# Side-chain preferences of a nanobody directed at a DUF1540 domain-containing protein

A methionine in a loop near the C-terminus of the target, a DUF1540 domain-containing protein from Pseudomonadota, was the most distinctive residue of the site examined here. It offered both a flexible hydrophobic side chain and an accessible backbone, on a surface built mostly of loops and dotted with threonines and acidic residues. The binder was a nanobody of 120 residues. All structures and outcomes described here were computed, and none was measured.

Target sequence: MPVGTTSSRRIPMKNIVIEMPTVASCLATECAYNVNEDCHARAITVGNSLHAGCDTFFSGSEHTRAVQRTAGVGACKSKECEFNQDLECMADSITVAPHGKAVDCMTYAPR

Starting nanobody: QVQLVESGGGLVQAGGSLRLSCAASGFTVSRHLNAWYRQAPGKQRELVAAIIPLGNTYYADFVKGRFTISRGNAKNTVYLQMNSLSVEDTAVYYCATRGRYSGSGYRNYWGQGTQVTVSS

Computed backbone of the complex, before any changes:
Amino acid sequence: MPVGTTSSRRIPMKNIVIEMPTVASCLATECAYNVNEDCHARAITVGNSLHAGCDTFFSGSEHTRAVQRTAGVGACKSKECEFNQDLECMADSITVAPHGKAVDCMTYAPR
Amino acid sequence: QVQLVESGGGLVQAGGSLRLSCAASGFTVSRHLNAWYRQAPGKQRELVAAIIPLGNTYYADFVKGRFTISRGNAKNTVYLQMNSLSVEDTAVYYCATRGRYSGSGYRNYWGQGTQVTVSS
């Protein structure tokens, strides 16, 4: 007979954790998700094959009041970037900034 | 302990140049986003220039090619070369580094600032 008893298991309320690179800074202060150079979206999507733009950017006069979280990078479409592996960003963090009329990943590095 | 000490400010005539230095300790400048901000009396602090670990740079629109941010990794120092200065550039200039702090967030760490005054 096994002696190992299944101890009473308390399952805490589970938050889903998805490990993503962080958005360390966003210099596009006109974005509605930007407060004090933090991005307060839950996650952003970066770019396309020609341009490493922030696809989550939204210009607005009112900014989010949900400032308790900072964004991760949920997906990256910029497969020409050396940090892109299987459409995921492998950098530890990124910085986002205005570039002309677009808002781009500054961390982008061509292969 | 992160410490940033700015120097190189002063009085300069319009059209002149200054080079600001930001000596850093407690972190390696080449591993952080480093930036220069400025604040004129009665105005909000505004970003002037930034450099990320990869060396990519950002400049505010008002810079118009007149300023250059750089770093000297051997001296662990961040620089701002300012050329073609005008009266509108008069401000206290602050060096900042952006790093991870306890928890999952980021924050800026600030120097004490250096005064730049441009006379007409």

Residues are numbered sequentially along each chain, without an antibody numbering scheme. In the starting model, the binder's second complementarity-determining region (CDR2) lay against that methionine, Met106, while CDR3 met target Thr22, Ala24, Ser25 and Asp38. CDR1 touched target Thr95, and the framework residues Tyr37 and Leu47 met target Glu37 and Leu27, respectively. Each variant was built from and compared with the incumbent, the best design up to that point.

## 1. N56S

Under N56S, in CDR2, predicted binding to the target was worse. Binder Asn56 had formed a hydrogen bond with the backbone of target Met106, whereas the serine variant could not be placed reliably on the target. Serine is also polar, but it may have been too short to reach that backbone.

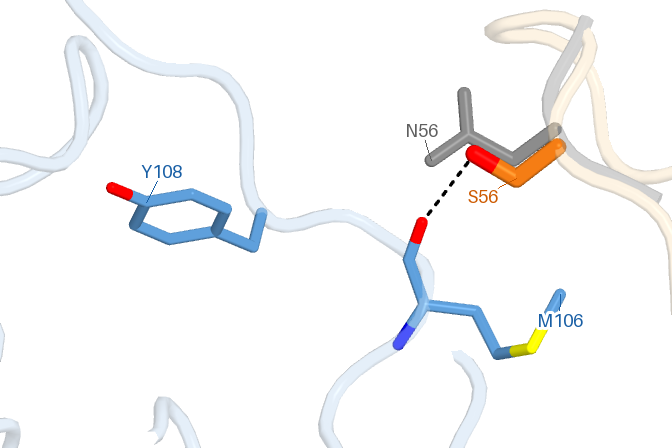
The N56S substitution beside target Met106 and Tyr108, with the old side chain in gray, the new one in orange and target residues in blue. In every panel, a dashed line is a polar contact in that particular model; the description keeps to bonds found in a majority of the models.

## 2. R98I

Versus the incumbent, the CDR3 variant R98I was predicted to bind worse. Binder Arg98 had made a salt bridge with target Asp38, hydrogen-bonded to the Ala24 backbone and rested against Ser25. No dependable arrangement emerged with isoleucine, whose short hydrocarbon side chain can supply neither the charge nor the hydrogen bond.

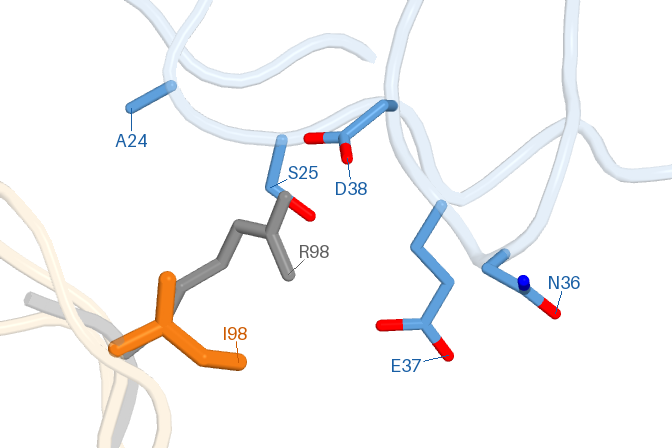
R98I laid onto the earlier design's pose, near target Ala24, Ser25 and Asp38.

## 3. Y58F

Y58F, in CDR2, tended to leave predicted binding alone and was not retained. Phenylalanine lay against target Leu27, Ala97, Pro98 and Met106, just as tyrosine had. The hydroxyl group therefore seemed to contribute little on this nonpolar patch.

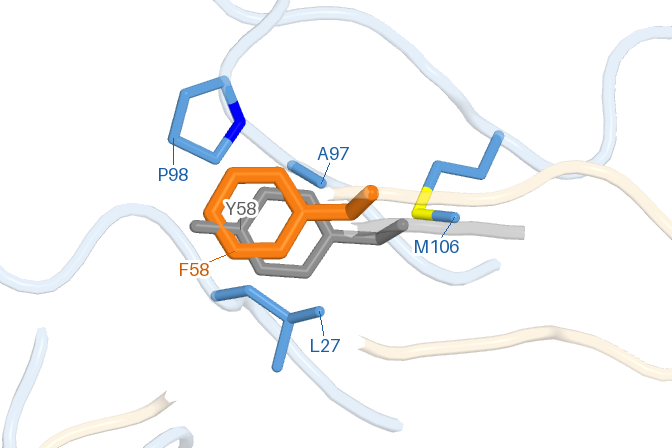
Y58F beside target Leu27, Ala97, Pro98 and Met106.

## 4. I52W and N56F

Taken together, the CDR2 substitutions I52W and N56F were expected to bind the target less tightly than the incumbent. Binder Ile52 had fitted against target Thr95, Met106 and Thr107, close to the backbone hydrogen bond made by binder Asn56. The variant's position on the target was uncertain. Crowding by the aromatic rings or loss of the amide could have been responsible, and the pairing did not distinguish them.

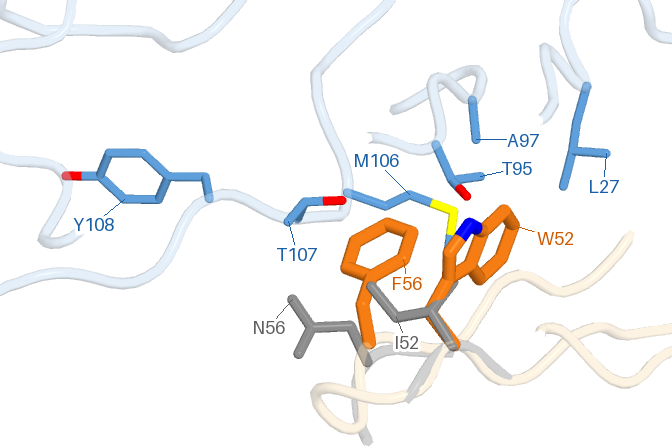
I52W and N56F superimposed on the earlier design's pose, near target Thr95, Met106 and Thr107.

## 5. R98M

Under R98M, modelled binding was worse. Methionine retains much of arginine's length and flexibility, yet it yielded no trustworthy complex. Read alongside R98I, this suggested that the position depended on the guanidinium group, which had engaged target Asp38 and the Ala24 backbone, more than on a hydrophobic stalk.

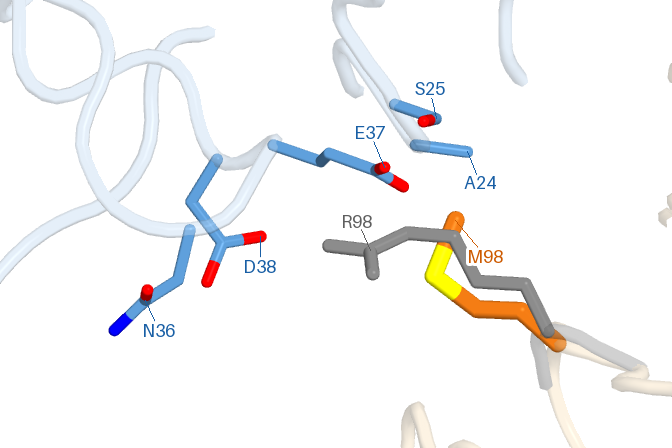
R98M laid onto the earlier design's pose, with target Ala24, Ser25, Glu37 and Asp38.

## 6. N108H

Compared with the incumbent, N108H in CDR3 was computed to bind worse. Binder Asn108 had only grazed target Glu37, and the histidine variant had no well-defined placement. The ring may have been harder to accommodate than the amide, but so faint a contact did not explain the result.

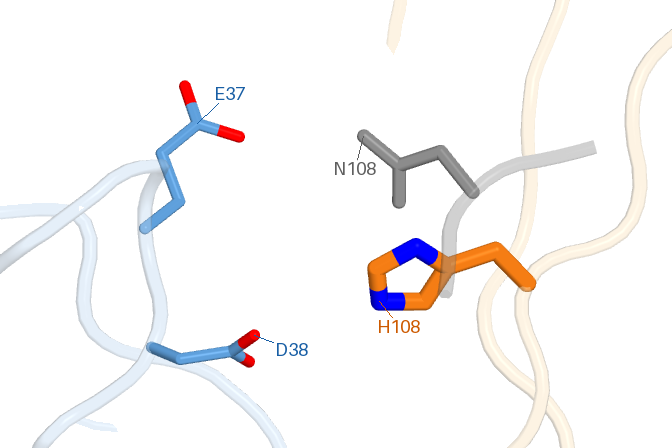
N108H beside target Glu37 and Asp38.

## 7. I52Y

The substitution I52Y tended to worsen predicted binding. Isoleucine had sat against target Thr95, Met106 and Thr107, while tyrosine left the complex unresolved. As with the earlier tryptophan, a broad aromatic ring may have fitted poorly where a compact aliphatic side chain had been.

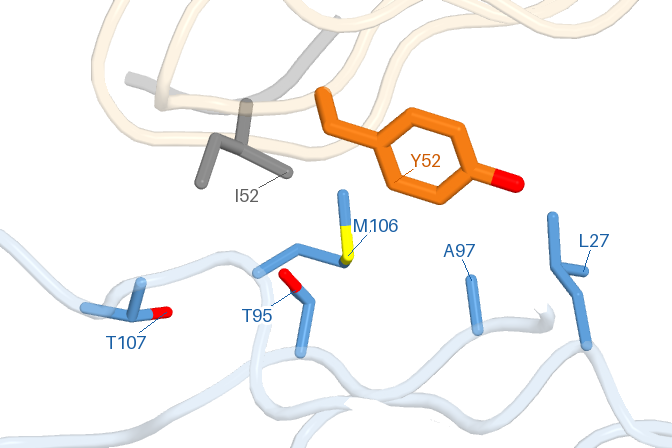
I52Y among target Leu27, Thr95, Ala97, Met106 and Thr107.

## 8. I52H and R100Q

The variant combining I52H in CDR2 with R100Q in CDR3 was expected to bind less tightly than the incumbent. It replaced the isoleucine next to target Met106 with a polar ring and removed an arginine that had merely brushed target Thr22. No reliable binding mode remained. The outcome agreed with an intolerance of rings at binder position 52, although a cost from R100Q could not be excluded.

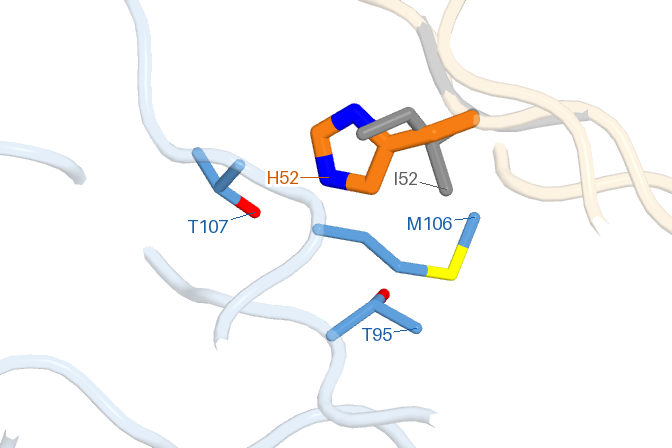
I52H superimposed on the earlier design's pose, beside target Thr95, Met106 and Thr107.

## 9. L33E and S104R

Under L33E in CDR1 and S104R in CDR3, predicted binding was worse, and the starting design remained the incumbent. Binder Leu33 had rested on target Thr95, while binder Ser104 had scarcely reached target Thr70. The variant could not be positioned with confidence. Partly burying a carboxylate in place of leucine was a plausible penalty, but neither substitution was tested alone.

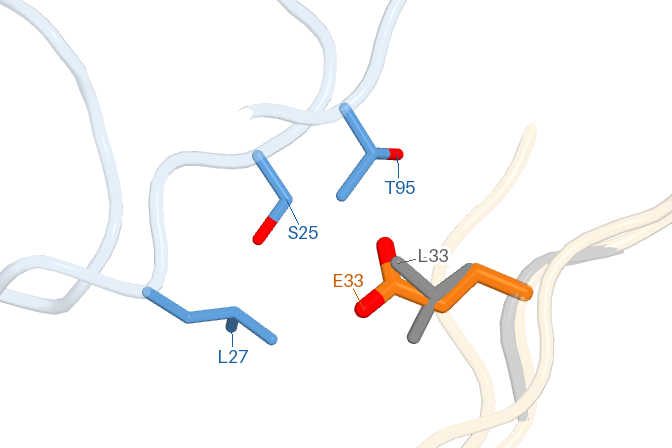
L33E laid onto the earlier design's pose, near target Ser25, Leu27 and Thr95.

## 10. Y58I

Versus the incumbent, Y58I was predicted to bind better, and it was carried forward. Isoleucine kept the contacts with target Ala97 and Met106 but gave up Leu27 and Pro98, and binder Ile52 lost its packing against target Met106. These losses did not account for the gain. Since phenylalanine had been neutral, a smaller, branched side chain may simply have suited this hydrophobic patch better than either ring.

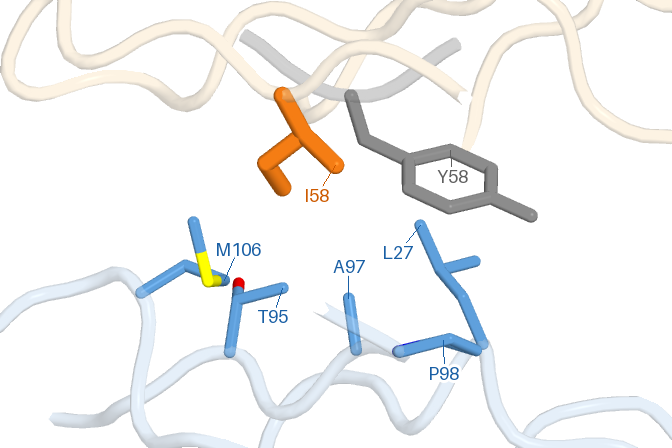
Y58I beside target Leu27, Ala97, Pro98 and Met106.

## 11. L33I and Y106W

The pairing of L33I in CDR1 with Y106W in CDR3 tended to leave computed binding unchanged and was not kept. Binder residue 33 exchanged its contact with target Thr95 for one with Ala24. Tryptophan preserved the tyrosine's packing against target Ala24, reached Ser93 and hydrogen-bonded to Thr22, while binder Arg100 gained a salt bridge with target Asp92. Added contacts thus brought no evident benefit, though opposing effects of the substitutions might have cancelled.

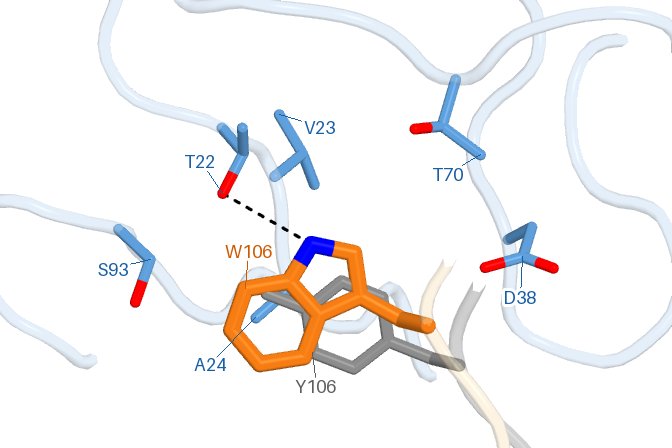
Y106W near target Thr22, Ala24 and Ser93.

## 12. S104R and G105R

Taken together, S104R and G105R gave a variant expected to bind far more tightly than the incumbent, which it replaced. Neither of the original CDR3 residues had held a stable contact with the target. Binder Arg104 now formed a salt bridge with target Glu19 and lay against Thr22, and binder Arg105 lightly touched target Gln68. The salt bridge between binder Arg100 and target Asp92 also appeared.

Long, positively charged side chains plausibly let CDR3 reach polar and acidic loops that serine and glycine could not. Neither arginine could be credited separately, and the Asp92 bridge was unlikely to be the whole explanation, having also formed in the preceding neutral variant.

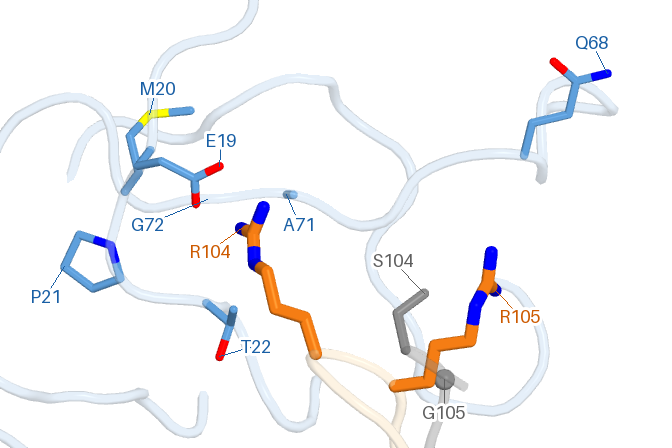
S104R and G105R near target Glu19, Met20, Thr22 and Gln68.

## 13. N108E

Under N108E, predicted binding was far worse. In the incumbent, binder Asn108 hydrogen-bonded to target Glu37, but glutamate gave no credible placement. Repulsion between neighbouring carboxylates was a likely contributor. Because histidine had also fared worse, the position appeared to prefer a small, neutral amide.

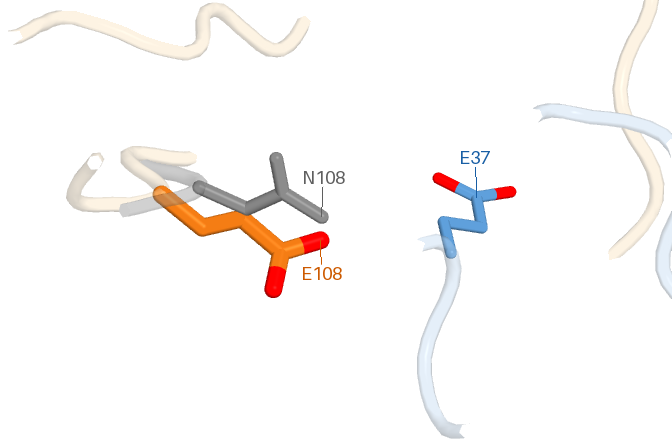
N108E beside target Glu37.

## 14. A50T

Relative to the incumbent, A50T in CDR2 was modelled as binding far worse. Alanine and threonine each made only glancing contact with target Leu27, so the contacts offered no explanation. The larger, branched side chain might have disturbed neighbouring binder residues.

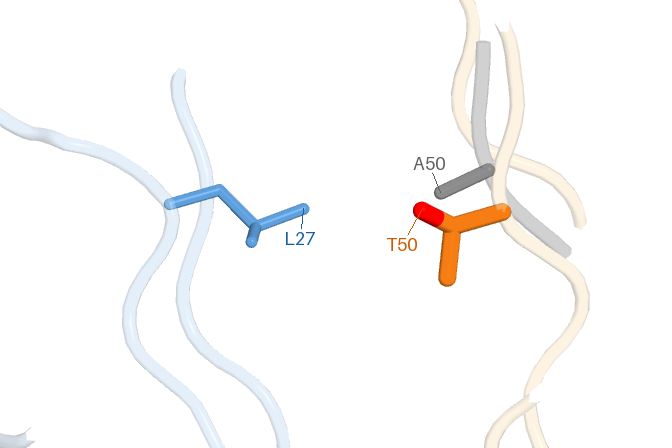
A50T beside target Leu27.

## 15. L54N

L54N, in CDR2, tended to improve predicted binding and became part of the incumbent. Leucine had leaned on target Phe83 and Thr107, whereas asparagine hydrogen-bonded to the backbones of target Met106 and Thr107. Binder Tyr37 also gained packing against target Glu37. An amide can both donate and accept hydrogen bonds, which probably matched this accessible backbone better than a hydrocarbon did.

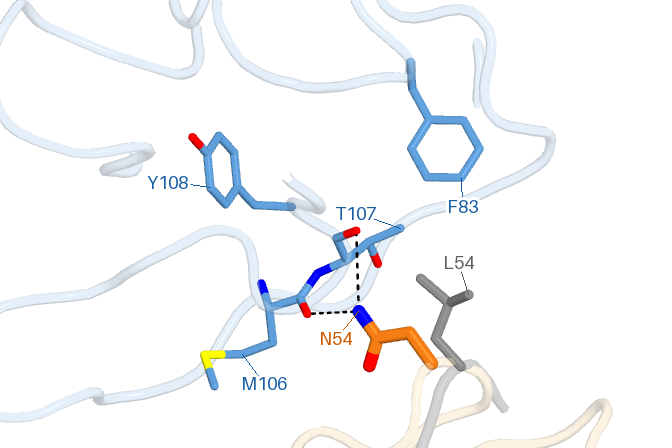
L54N among target Phe83, Met106, Thr107 and Tyr108.

## 16. N54D

Taken alone, N54D was expected to leave the target far less tightly bound than it was by the incumbent. Aspartate lost the hydrogen bonds to the backbones of target Met106 and Thr107, keeping only marginal contact with the latter, and binder Tyr37 no longer packed against target Glu37. Aspartate resembles asparagine in shape, so the loss pointed to the missing hydrogen-bond donor, the added negative charge, or both.

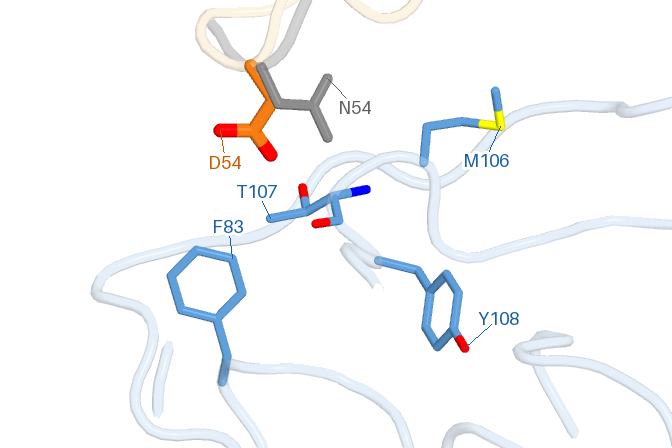
N54D near target Phe83, Met106, Thr107 and Tyr108.

## 17. Y106V

Under Y106V, computed binding was far worse. Binder Tyr106 had rested against target Ala24, which valine hardly reached. Although binder Arg98 gained a hydrogen bond to target Ser25, those from binder Arg105 to the target Gln68 backbone and from binder Asn108 to target Glu37 disappeared. A large aromatic residue may have supported the shape of CDR3, consistent with the earlier tolerance of tryptophan alongside L33I.

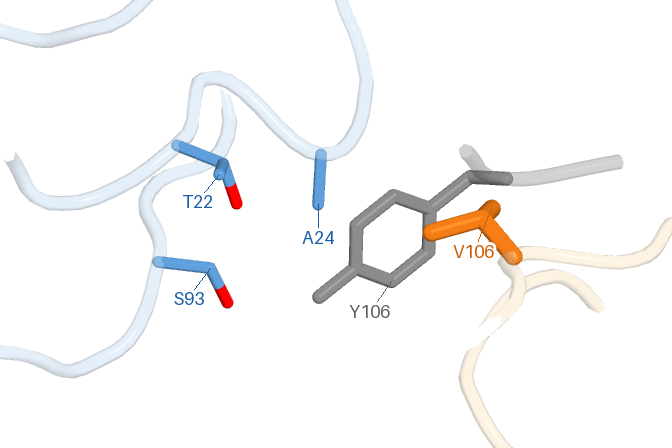
Y106V beside target Thr22, Ala24 and Ser93.

## 18. R104H

Versus the incumbent, R104H was predicted to bind about equally well, and arginine was retained. In the incumbent's model, binder Arg104 hydrogen-bonded to the backbone of target Met20 and lay against Thr22. Histidine preserved only the Thr22 contact, suggesting that neither the hydrogen bond nor a full positive charge was essential here.

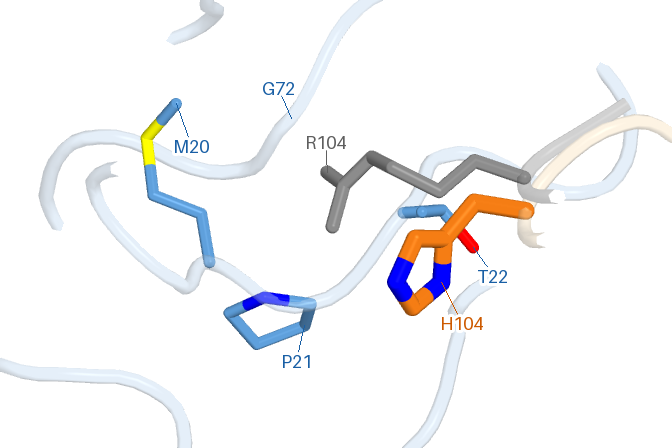
R104H near target Met20, Pro21, Thr22 and Gly72.

## 19. N56I

The substitution N56I tended to worsen modelled binding and was set aside. The hydrogen bond to the backbone of target Met106 gave way to a slight touch. Binder Leu33 and Ile58 also lost their packing against target Thr95 and Met106, respectively, and binder Asn54 lost its bond to the target Thr107 backbone. Together with N56S, this implied that the position needed both the reach and the polarity of asparagine, perhaps to steady the surrounding interface.

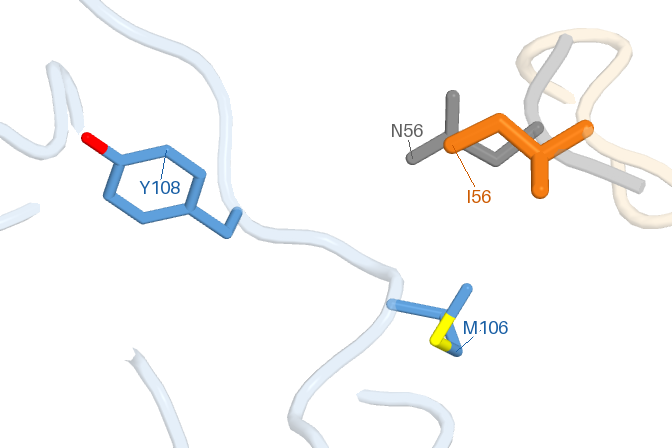
N56I beside target Met106 and Tyr108.

## The resulting design and the preferences of the target

The best design overall carried L54N, Y58I, S104R and G105R. It was predicted to bind far better than the starting nanobody, and its interface was modelled with confidence.

Final nanobody: QVQLVESGGGLVQAGGSLRLSCAASGFTVSRHLNAWYRQAPGKQRELVAAIIPNGNTIYADFVKGRFTISRGNAKNTVYLQMNSLSVEDTAVYYCATRGRYSGRRYRNYWGQGTQVTVSS

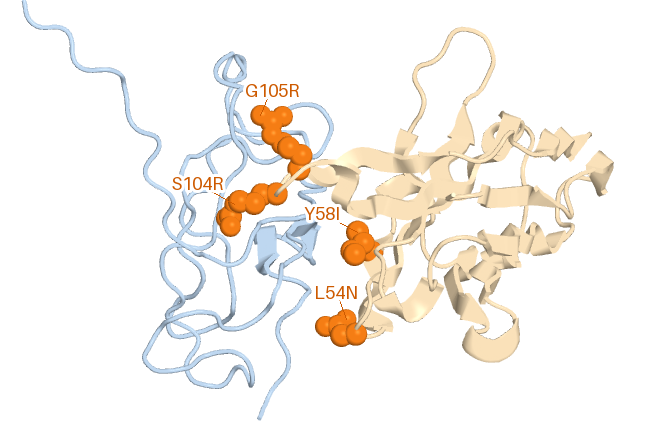
The whole final complex, with the target in pale blue, the binder in pale orange and the side chains that differ from the start as orange spheres.

Around target Met106, the predictions favored compact hydrophobic side chains for packing and neutral amides for the backbone. In the final model, binder Ile52 lay against target Thr95 and Met106, and binder Ile58 against target Leu27, Ala97 and Met106. Binder Asn54 and Asn56 hydrogen-bonded to the target backbone at Met106, with the former also reaching Thr107. Binder Leu33, Tyr37 and Leu47 kept their starting partners, although the two framework residues were never varied.

In CDR3, the predictions favored arginine at position 98 opposite target Asp38, a large aromatic residue at 106 over target Ala24, and asparagine at 108 beside target Glu37. They also favored the arginines introduced together at 104 and 105, which reached the target backbone at Met20 and at Val67 and Gln68, respectively, although histidine served about as well at 104.

The predictions argued against rings at binder position 52, hydrophobic replacements at 98, serine or isoleucine at 56, threonine at 50, valine at 106, histidine at 108, and acidic side chains at 54 or 108. Overall, they favored a binder that met this target's nonpolar patch without excess bulk and offered hydrogen-bond donors to its loop backbones and carboxylates.